# Designing a minibinder for ribosomal RNA small subunit methyltransferase A

The target is ribosomal RNA small subunit methyltransferase A from Acinetobacter baylyi.

Target sequence: MEVFMYQINALNPKEEGHKARKRFGQNFLHDQRVIAKIVRSVNPRPGDNVVEIGPGLAALTSPLIGECDALTVVELDRDLAAGLPDRVPHPERLTIVEADALKYDFSQLATQESPLRVVGNLPYNISTPLLFHLLEFGDKVKDMHFMLQKEVVDRITAEPNTKEYGRLSVMIQYFCQPTFLFEVPAGAFNPPPKVTSAVFRLVPYKEKPIVAKDEKALSRLVGHVFTQRRKTLRNSLKGMLADDAFDKAGIDPMARPETLTLAQFVALSDQMVP

Starting binder: DEEIEYWAKEFIKADFDNEGDRVDLQQLMIYELGIENAEKILEAFDKADVDDERKKERVELMKAYLRELIEEQE

Modelled complex:
């Protein structure tokens, strides 16, 4: 029944008169095998505090709520939010928060015994701000499962010495452990997007293994060097560090930023702090 | 303000060689500066004196991104 309802909605999103906002994600997930795989990856359990961000037409909402005692959704679009109870089984389990997820205080949904398990099919244009916003809530978030464009997921999960490794890799991995889960083919959406999607997991650290003296300094350092990825650190950071900073941090000044580990970036950023 | 000016200058002087680095910096700026400040960020880019044609093109992409965010907040 839920599979049939998903396929009906996914087959006719344009004919339902729904008009996607002018954002970077106008493609509705409809492939029931992919949906089931996402839900299995989340593995919701009774008593879990599951929050879905951007439920849209309830493609993930319906199977999630079937596996949970309760489900909270955060949805900015008033019309989509109003239609959700009619699209899901067990609407009595559903709590709808009509809010902008970028501004919402997610700590209001967490309790000491019940940290959040966050799920979402995220629009690409605000995915990074939303990820960092959620990471500000620290140990109130148990884990997160998201779907994004594959190239974004590749950058989030990348290791040093790969072409995908960059600012997003370093700054996300500073706060949490990412895991690439699986690709989602373009055909899983209606209409198909031009690019492949991927599903991944973020697990915030309970206790960060590496702590910068000044996280703003780390962010500025990393942001700056990846604007000049092909330059050596010495050349890109000219005039920004003391002459002995590279020696004190144990960093080769002739290295390129994509070769540095998170620990090395933190050590270097600590030389920017008195 | 001063933080907006700092990040705008960093974006303008960047030598991006791939779209991912540019897009990631655009979104990082929204996180660092706050989406509520999108109009102020756009004003900083409108006032920037950019004479390099490749940099002008990237600035216009950033402005388009900011205009979409502002429109979606309304």
């Amino acid at each position: 029944m839920e599979v049939f309802m998903y396929q009906i909605n996914a087959l006719n999103p344009k004919e339902e008169g729904h008009k996607a906002r002018k954002r970077f994600g106008q493609n509705f997930l409809h492939d029931q095998r992919v949906i089931a795989k996402i839900v299995r990856s989340v593995n919701p359990r009774p008593g879990d505090n599951v929050v879905e961000i951007g439920p849209g037409l309830a493609a993930l909402t319906s199977p999630l709520i079937g596996e949970c005692d309760a489900l909270t959704v955060v949805e900015l679009d008033r019309d989509l939010a109003a239609g959700l109870p009619d699209r899901v089984p067990h609407p009595e389990r559903l709590t709808i928060v009509e809010a902008d997820a970028l501004k919402y205080d997610f700590s209001q949904l967490a309790t000491q015994e019940s940290p959040l398990r966050v799920v979402g099919n995220l629009p690409y244009n605000i995915s990074t701000p939303l990820l960092f916003h959620l990471l500000e809530f620290g140990d109130k978030v148990k884990d997160m499962h998201f779907m994004l464009q594959k190239e974004v997921v590749d950058r989030i999960t990348a290791e040093p010495n790969t072409k995908e490794y960059g600012r997003l890799s370093v700054m996300i991995q500073y706060f949490c452990q990412p895991t690439f889960l699986f690709e989602v083919p373009a055909g899983a959406f209606n209409p198909p997007p031009k690019v492949t999607s991927a599903v991944f997991r973020l697990v915030p650290y309970k206790e960060k293994p590496i702590v910068a003296k000044d996280e703003k300094a780390l962010s500025r350092l990393v942001g700056h060097v990846f604007t000049q990825r092909r330059k050596t650190l010495r050349n890109s950071l000219k005039g920004m560090l003391a002459d002995d900073a590279f020696d004190k941090a144990g960093i080769d000044p002739m290295a390129r930023p994509e070769t540095l580990t998170l620990a090395q970036f933190v050590a270097l950023s600590d030389q920017m702090v008195p | 303000d001063e933080e907006i000016e700092y990040w705008a200058k960093e974006f303008i002087k960047a030598d991006f060689d791939n779209e991912g680095d540019r897009v990631d910096l655009q979104q990082l700026m929204i996180y660092e500066l706050g989406i509520e400040n999108a109009e102020k960020i756009l004003e900083a880019f409108d006032k920037a004196d950019v004479d390099d044609e490749r940099k002008k093109e990237r600035v216009e992409l950033m402005k388009a991104y900011l205009r979409e965010l502002i429109e979606e907040q309304e």

Every structure and every effect on binding described here is computed, not measured.

## The first helix and the loop after it

What happens on changing binder alanine 14 to glycine, where the alanine rests against the target's Thr227?

Predicted affinity decreases sharply, and the starting design remains the running best. The candidate cannot be placed reliably on the target. Glycine removes a methyl group and frees the backbone, which may unsettle this loop.

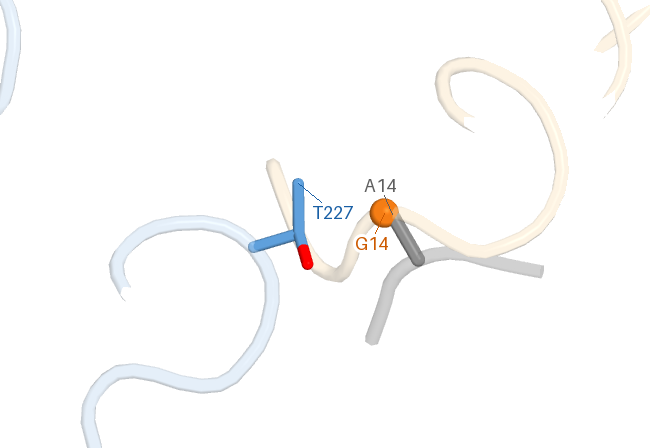
Alanine 14 to glycine, overlaid on the earlier pose near target Thr227, with the old side chain gray, the new residue orange and the target's residues blue. Throughout, dashed lines are the polar contacts of just the one model drawn; a bond that most other predictions lack is treated as absent in the text.

Binder Glu10 hydrogen-bonds to the target's His224, so what comes of changing glutamate 10 to glycine?

The predicted effect is roughly neutral, and the substitution is not kept. Gly10 has no lasting partner, and binder Tyr6 and Trp7 lose their packing against target Arg220, while binder Asp17 gains contact with target Arg229. The hydrogen bond appears dispensable.

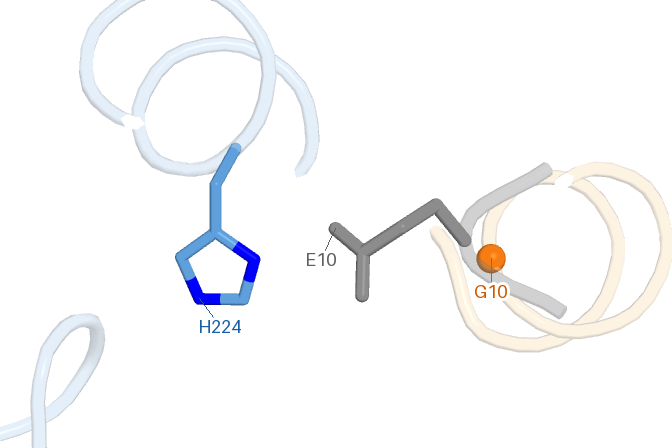
Glutamate 10 to glycine, beside target His224.

## The fourth helix and the approach to the second

How does a candidate fare with both aspartate 17 to glutamine and glutamate 68 to tryptophan, given that Asp17 forms a salt bridge with target Arg230 and Glu68 only grazes target Lys22?

The predicted effect is negative, so both are dropped. The binder shifts: Gln17 lies against target Arg229 and Arg230 without a salt bridge, and Trp68 meets target Asn125. Binder Asp15 takes up a bridge to Arg230, but binder Ile35 leaves target Leu102. Either the lost charge or the added bulk could be responsible.

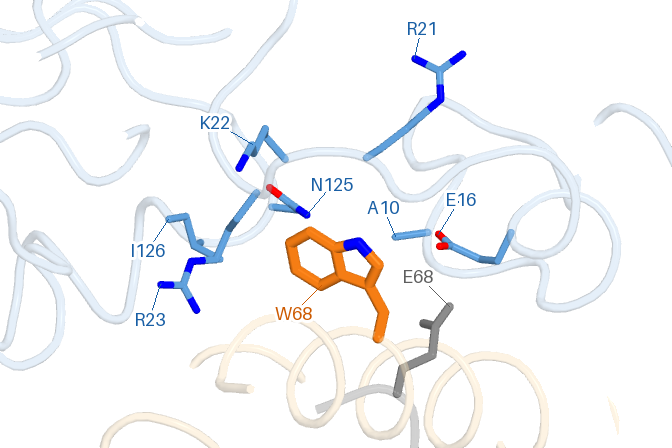
Glutamate 68 to tryptophan, with target residues including Lys22, Arg23, Asn125 and Ile126.

What about leucine 69 to serine, at a binder position that lightly brushes target Asn125 and Ile126?

Predicted affinity decreases greatly, and no dependable binding arrangement emerges. Such light contacts hardly explain the loss. Leucine may instead support the binder's own hydrophobic packing, which a small polar serine would do poorly.

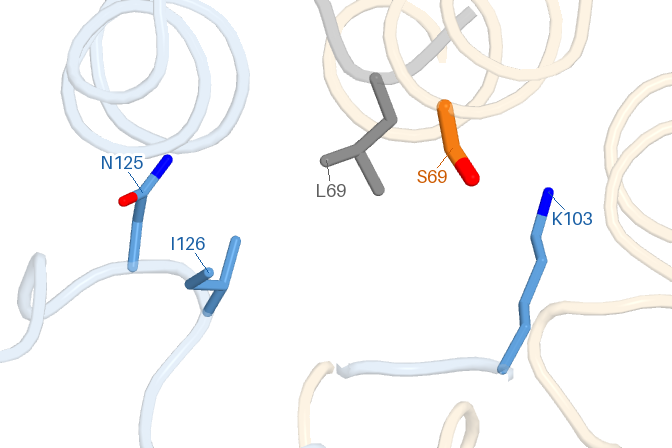
Leucine 69 to serine, near target Lys103, Asn125 and Ile126.

Binder Gly20 just reaches target Arg155; what if glycine 20 to glutamine is paired with leucine 69 to histidine, beside target Asn125 and Ile126?

The predicted effect is strongly negative, leaving the starting design as the running best. The candidate's position on the target is uncertain. Losing Leu69 is a plausible cause, given the serine result, but the larger residue at position 20 may contribute.

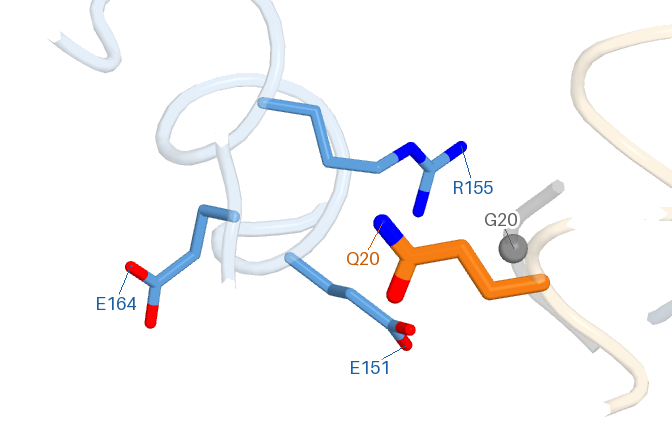
Glycine 20 to glutamine, near target Glu151, Arg155 and Glu164.

## Facing the target's Arg220 and Arg230

Binder Trp7 leans on target Arg220, so what follows from tryptophan 7 to tyrosine?

Predicted affinity increases, and this candidate becomes the running best. Tyr7 only skims Arg220, while binder Glu72 gains packing against target Lys22. The contacts give no clear explanation, though a smaller ring might let the binder settle better overall.

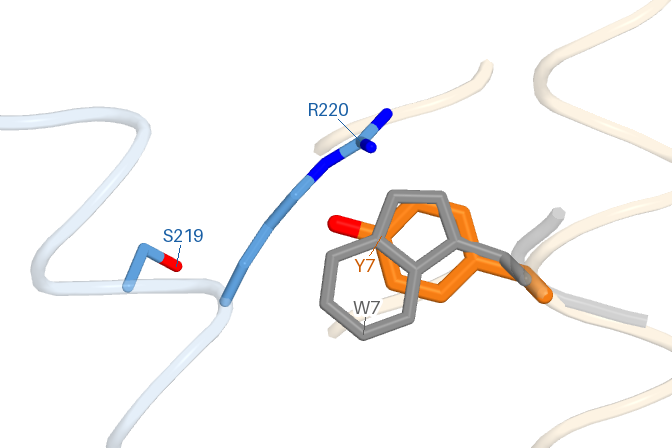
Tryptophan 7 to tyrosine, beside target Ser219 and Arg220.

With Tyr7 carried forward, what does aspartate 17 to glutamate do at the binder's salt bridge to target Arg230?

Predicted affinity is essentially unchanged, and Asp17 stays. Glu17 rests against target Arg229 and Arg230 without the bridge, and binder Val23 loses contact with target Tyr124. This particular salt bridge seems not to be essential.

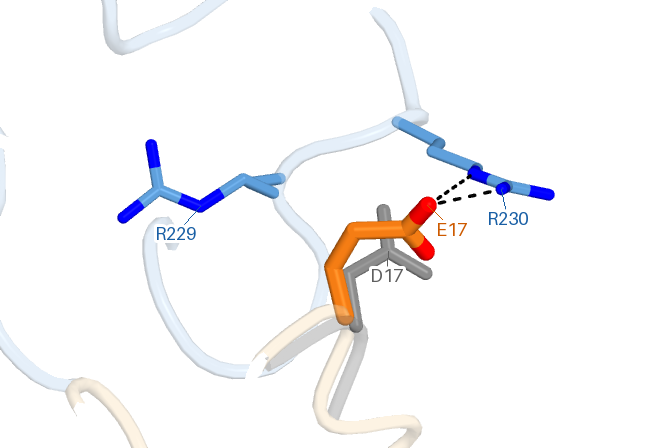
Aspartate 17 to glutamate, with target Arg229 and Arg230.

## The second and fourth helices

What results from leucine 28 to methionine together with glutamate 36 to aspartate, where Leu28 sits against target Arg167 and Glu36 makes marginal contact with target Lys103?

The predicted effect is positive, and both substitutions join the running best. Met28 keeps Arg167 and also reaches target Thr128 and Phe132, while Asp36, in the loop after the second helix, forms a salt bridge with Lys103. Binder Asp24 gains contact with target Arg167, and binder Gln27 and Glu72 with target Asn125. Flexible methionine may fit this surface more closely, and the shorter acid may place its charge better, but their contributions cannot be separated.

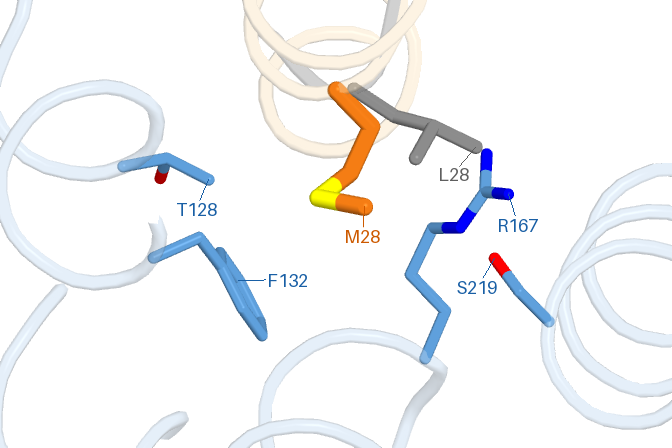
Leucine 28 to methionine, among target Thr128, Phe132, Arg167 and Ser219.

Binder Glu19 has no regular target partner, and binder Gln73 grazes target Arg23 and Lys103; how do glutamate 19 to leucine and glutamine 73 to histidine fare together?

Predicted affinity decreases, and neither is kept. The binder moves, with His73 hydrogen-bonding to target Asp100 and Leu19 still lacking a partner. Although contacts form elsewhere, binder Glu68 and Glu72 let go of target Lys22. This candidate alone cannot show which substitution is responsible.

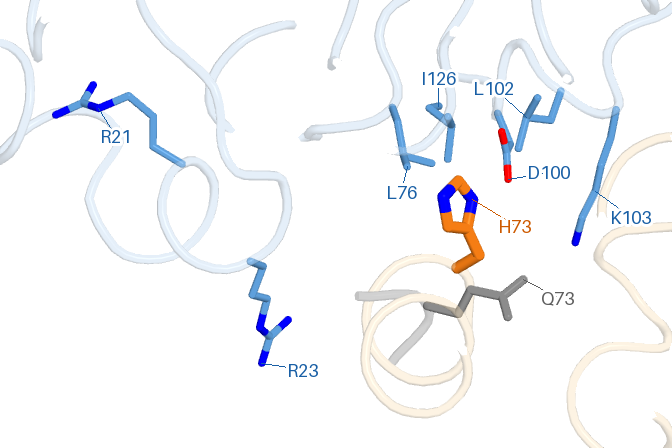
Glutamine 73 to histidine in the paired candidate, with target residues including Arg23, Asp100 and Lys103.

What does glutamate 19 to leucine do by itself, at that binder position without a steady target contact?

The predicted effect is negative and large. Leu19 brushes target Phe4 and Gln7 as the binder shifts. Binder Asp21 gains target Phe226, but binder Glu68 loses its packing on target Lys22, and binder Glu72 its hydrogen bonds to target Lys22 and Asn125. A hydrophobic group at this probably exposed site may favor a poorer orientation, or the acid may stabilize the start of the helix.

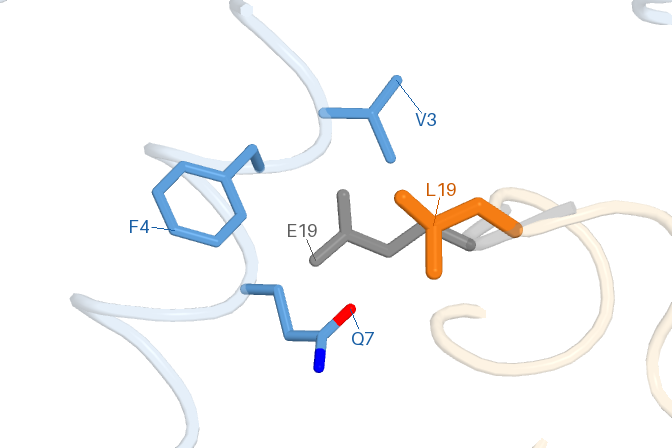
Glutamate 19 to leucine, near target Val3, Phe4 and Gln7.

And glutamine 73 to histidine by itself, where the glutamine lightly touches target Arg23 and Lys103?

Predicted affinity holds about level, so the running best stands. His73 again hydrogen-bonds to target Asp100, and binder Glu32 gains a salt bridge to target Lys216, but contacts with target Lys22 and Arg23 are lost. Gains and losses may cancel, and Leu19 looks like the source of the pair's decline.

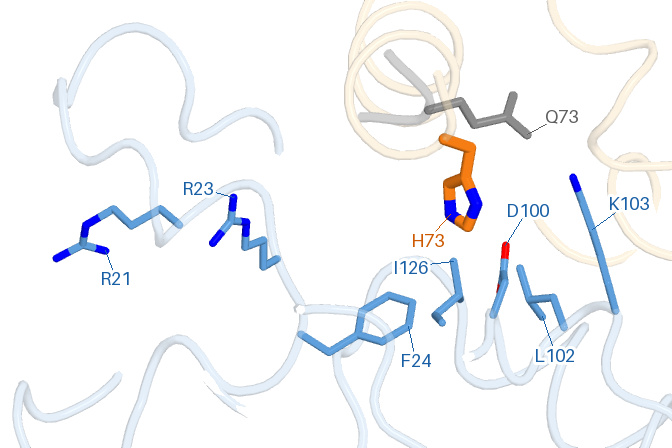
Glutamine 73 to histidine alone, with target residues including Arg23, Asp100 and Lys103.

What is the effect of leucine 69 to glutamate, where the binder's leucine skims target Asn125 and Ile126?

Predicted affinity decreases steeply, with no trustworthy placement on the target. Serine, histidine and glutamate have now all appeared here in much poorer candidates, which suggests that the binder needs a hydrophobic residue to hold this helix in place.

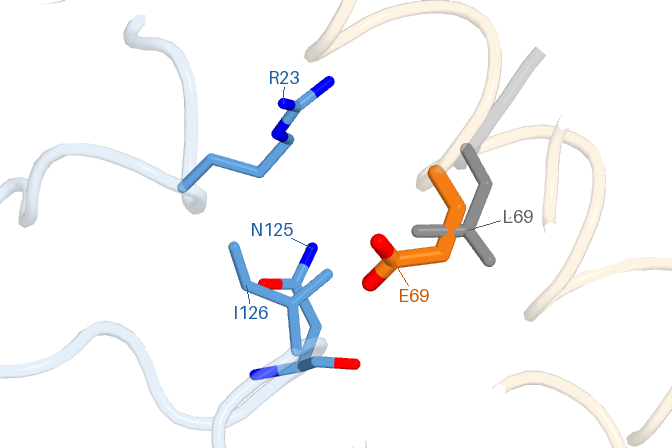
Leucine 69 to glutamate, overlaid on the earlier pose near target Arg23, Asn125 and Ile126.

## The first and second helices

Binder Glu10 hydrogen-bonds to target His224 and binder Ala14 rests on target Thr227; what happens with glutamate 10 to threonine plus alanine 14 to proline?

The predicted effect is strongly negative, and the candidate finds no convincing position. Proline is the likelier cause, since position 10 tolerates glycine and position 14 does not, although neither substitution is tested alone. Glycine and proline may both disturb a backbone shape that alanine supports.

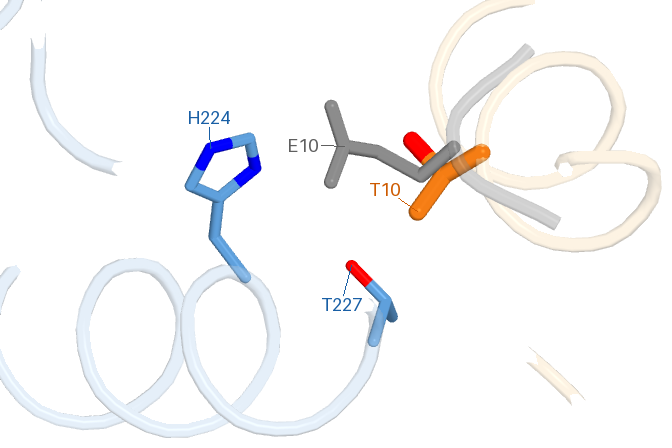
Glutamate 10 to threonine, overlaid on the earlier pose beside target His224 and Thr227.

How does leucine 25 to tyrosine fare, where the binder's leucine only just meets target Arg167 and Thr227?

Predicted affinity increases, making this the running best. Tyr25 packs against Thr227, and binder Glu32 gains a hydrogen bond to target Ser219, while binder Glu72 loses one to the backbone of target Lys22. The longer aromatic side chain probably fills space that leucine leaves open.

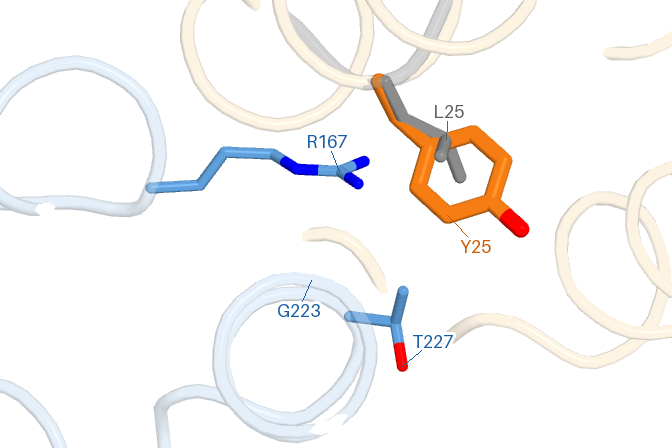
Leucine 25 to tyrosine, with target Arg167, Gly223 and Thr227.

Binder Glu3 now forms a salt bridge with target Arg220, so what comes of glutamate 3 to tyrosine?

The predicted effect is neutral, and Glu3 is retained. Tyr3 makes no persistent target contact, suggesting that this bridge near the chain's start contributes little.

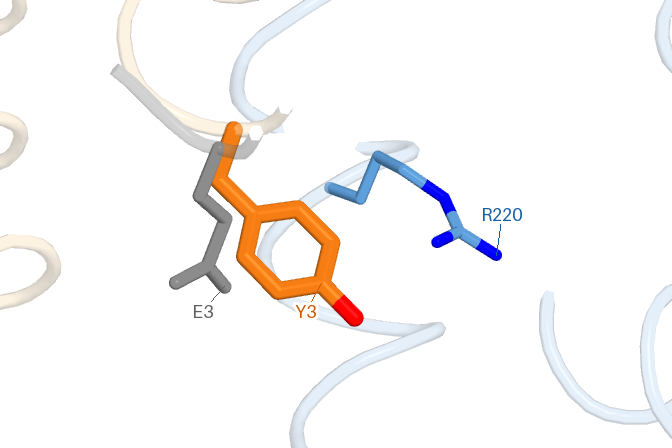
Glutamate 3 to tyrosine, near target Arg220.

What about tyrosine 31 to isoleucine, where the binder's tyrosine lies against target Pro129 and Phe132 and hydrogen-bonds to target Glu136?

Predicted affinity decreases, so Tyr31 stays. Ile31 touches target Thr128, Pro129 and Phe132 but has no hydroxyl for Glu136. Binder Gln27 loses its packing on target Asn125, and new contacts with target Leu11 do not make up the difference. The site appears to suit a ring with a polar tip.

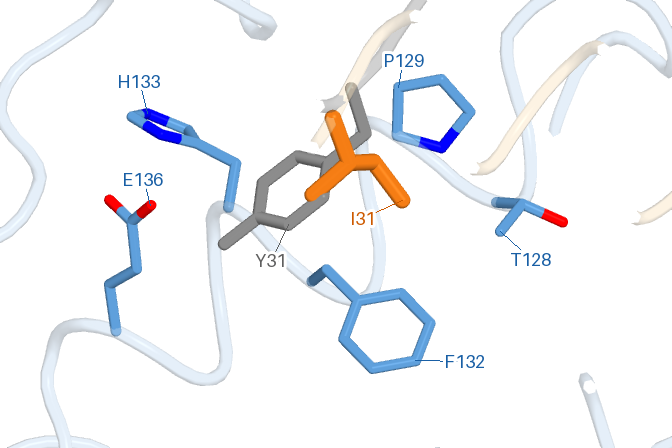
Tyrosine 31 to isoleucine, among target Thr128, Pro129, Phe132, His133 and Glu136.

## The whole interface

The best design overall carries tryptophan 7 to tyrosine, leucine 25 to tyrosine, leucine 28 to methionine and glutamate 36 to aspartate. Predicted affinity increases greatly over the start, and the interface is modelled with confidence.

Final binder: DEEIEYYAKEFIKADFDNEGDRVDYQQMMIYELGIDNAEKILEAFDKADVDDERKKERVELMKAYLRELIEEQE

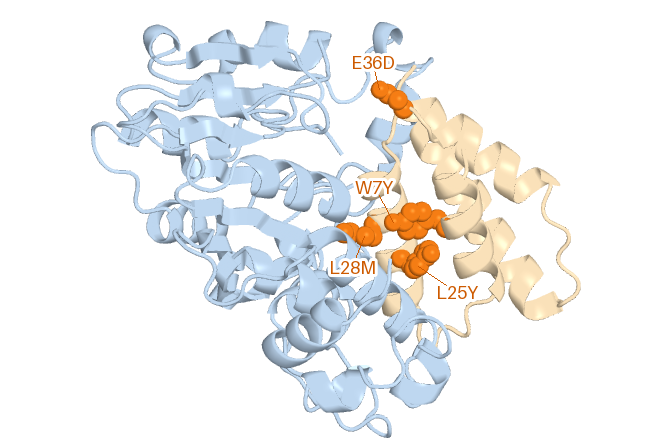
The final complex, with the target pale blue, the binder pale orange and side chains that differ from the start as orange spheres.

The predictions favor an interface centered on the binder's second helix, with a large aromatic residue at 25 against target Thr227 and a tyrosine at 31 that reaches target Glu136. They also favor, as a pair, flexible Met28 against target Thr128, Phe132 and Arg167 and short, acidic Asp36 beside target Lys103. At binder position 7, tyrosine is preferred to tryptophan.

Other modelled contacts look central but are untested by substitution. Binder Asp21 and Asp24 pair with target Arg229 and Arg155, binder Gln27 hydrogen-bonds to the backbone of target Tyr124, Ser127 and Thr128, and the backbone of binder Asp15 bonds to that of target Thr227.

Binder positions 3, 10, 17 and 73 tolerate the single substitutions tried. The predictions favor keeping alanine at 14, glutamate at 19 and leucine at 69, and so avoiding glycine and probably proline at 14, leucine at 19, and polar or charged side chains at 69.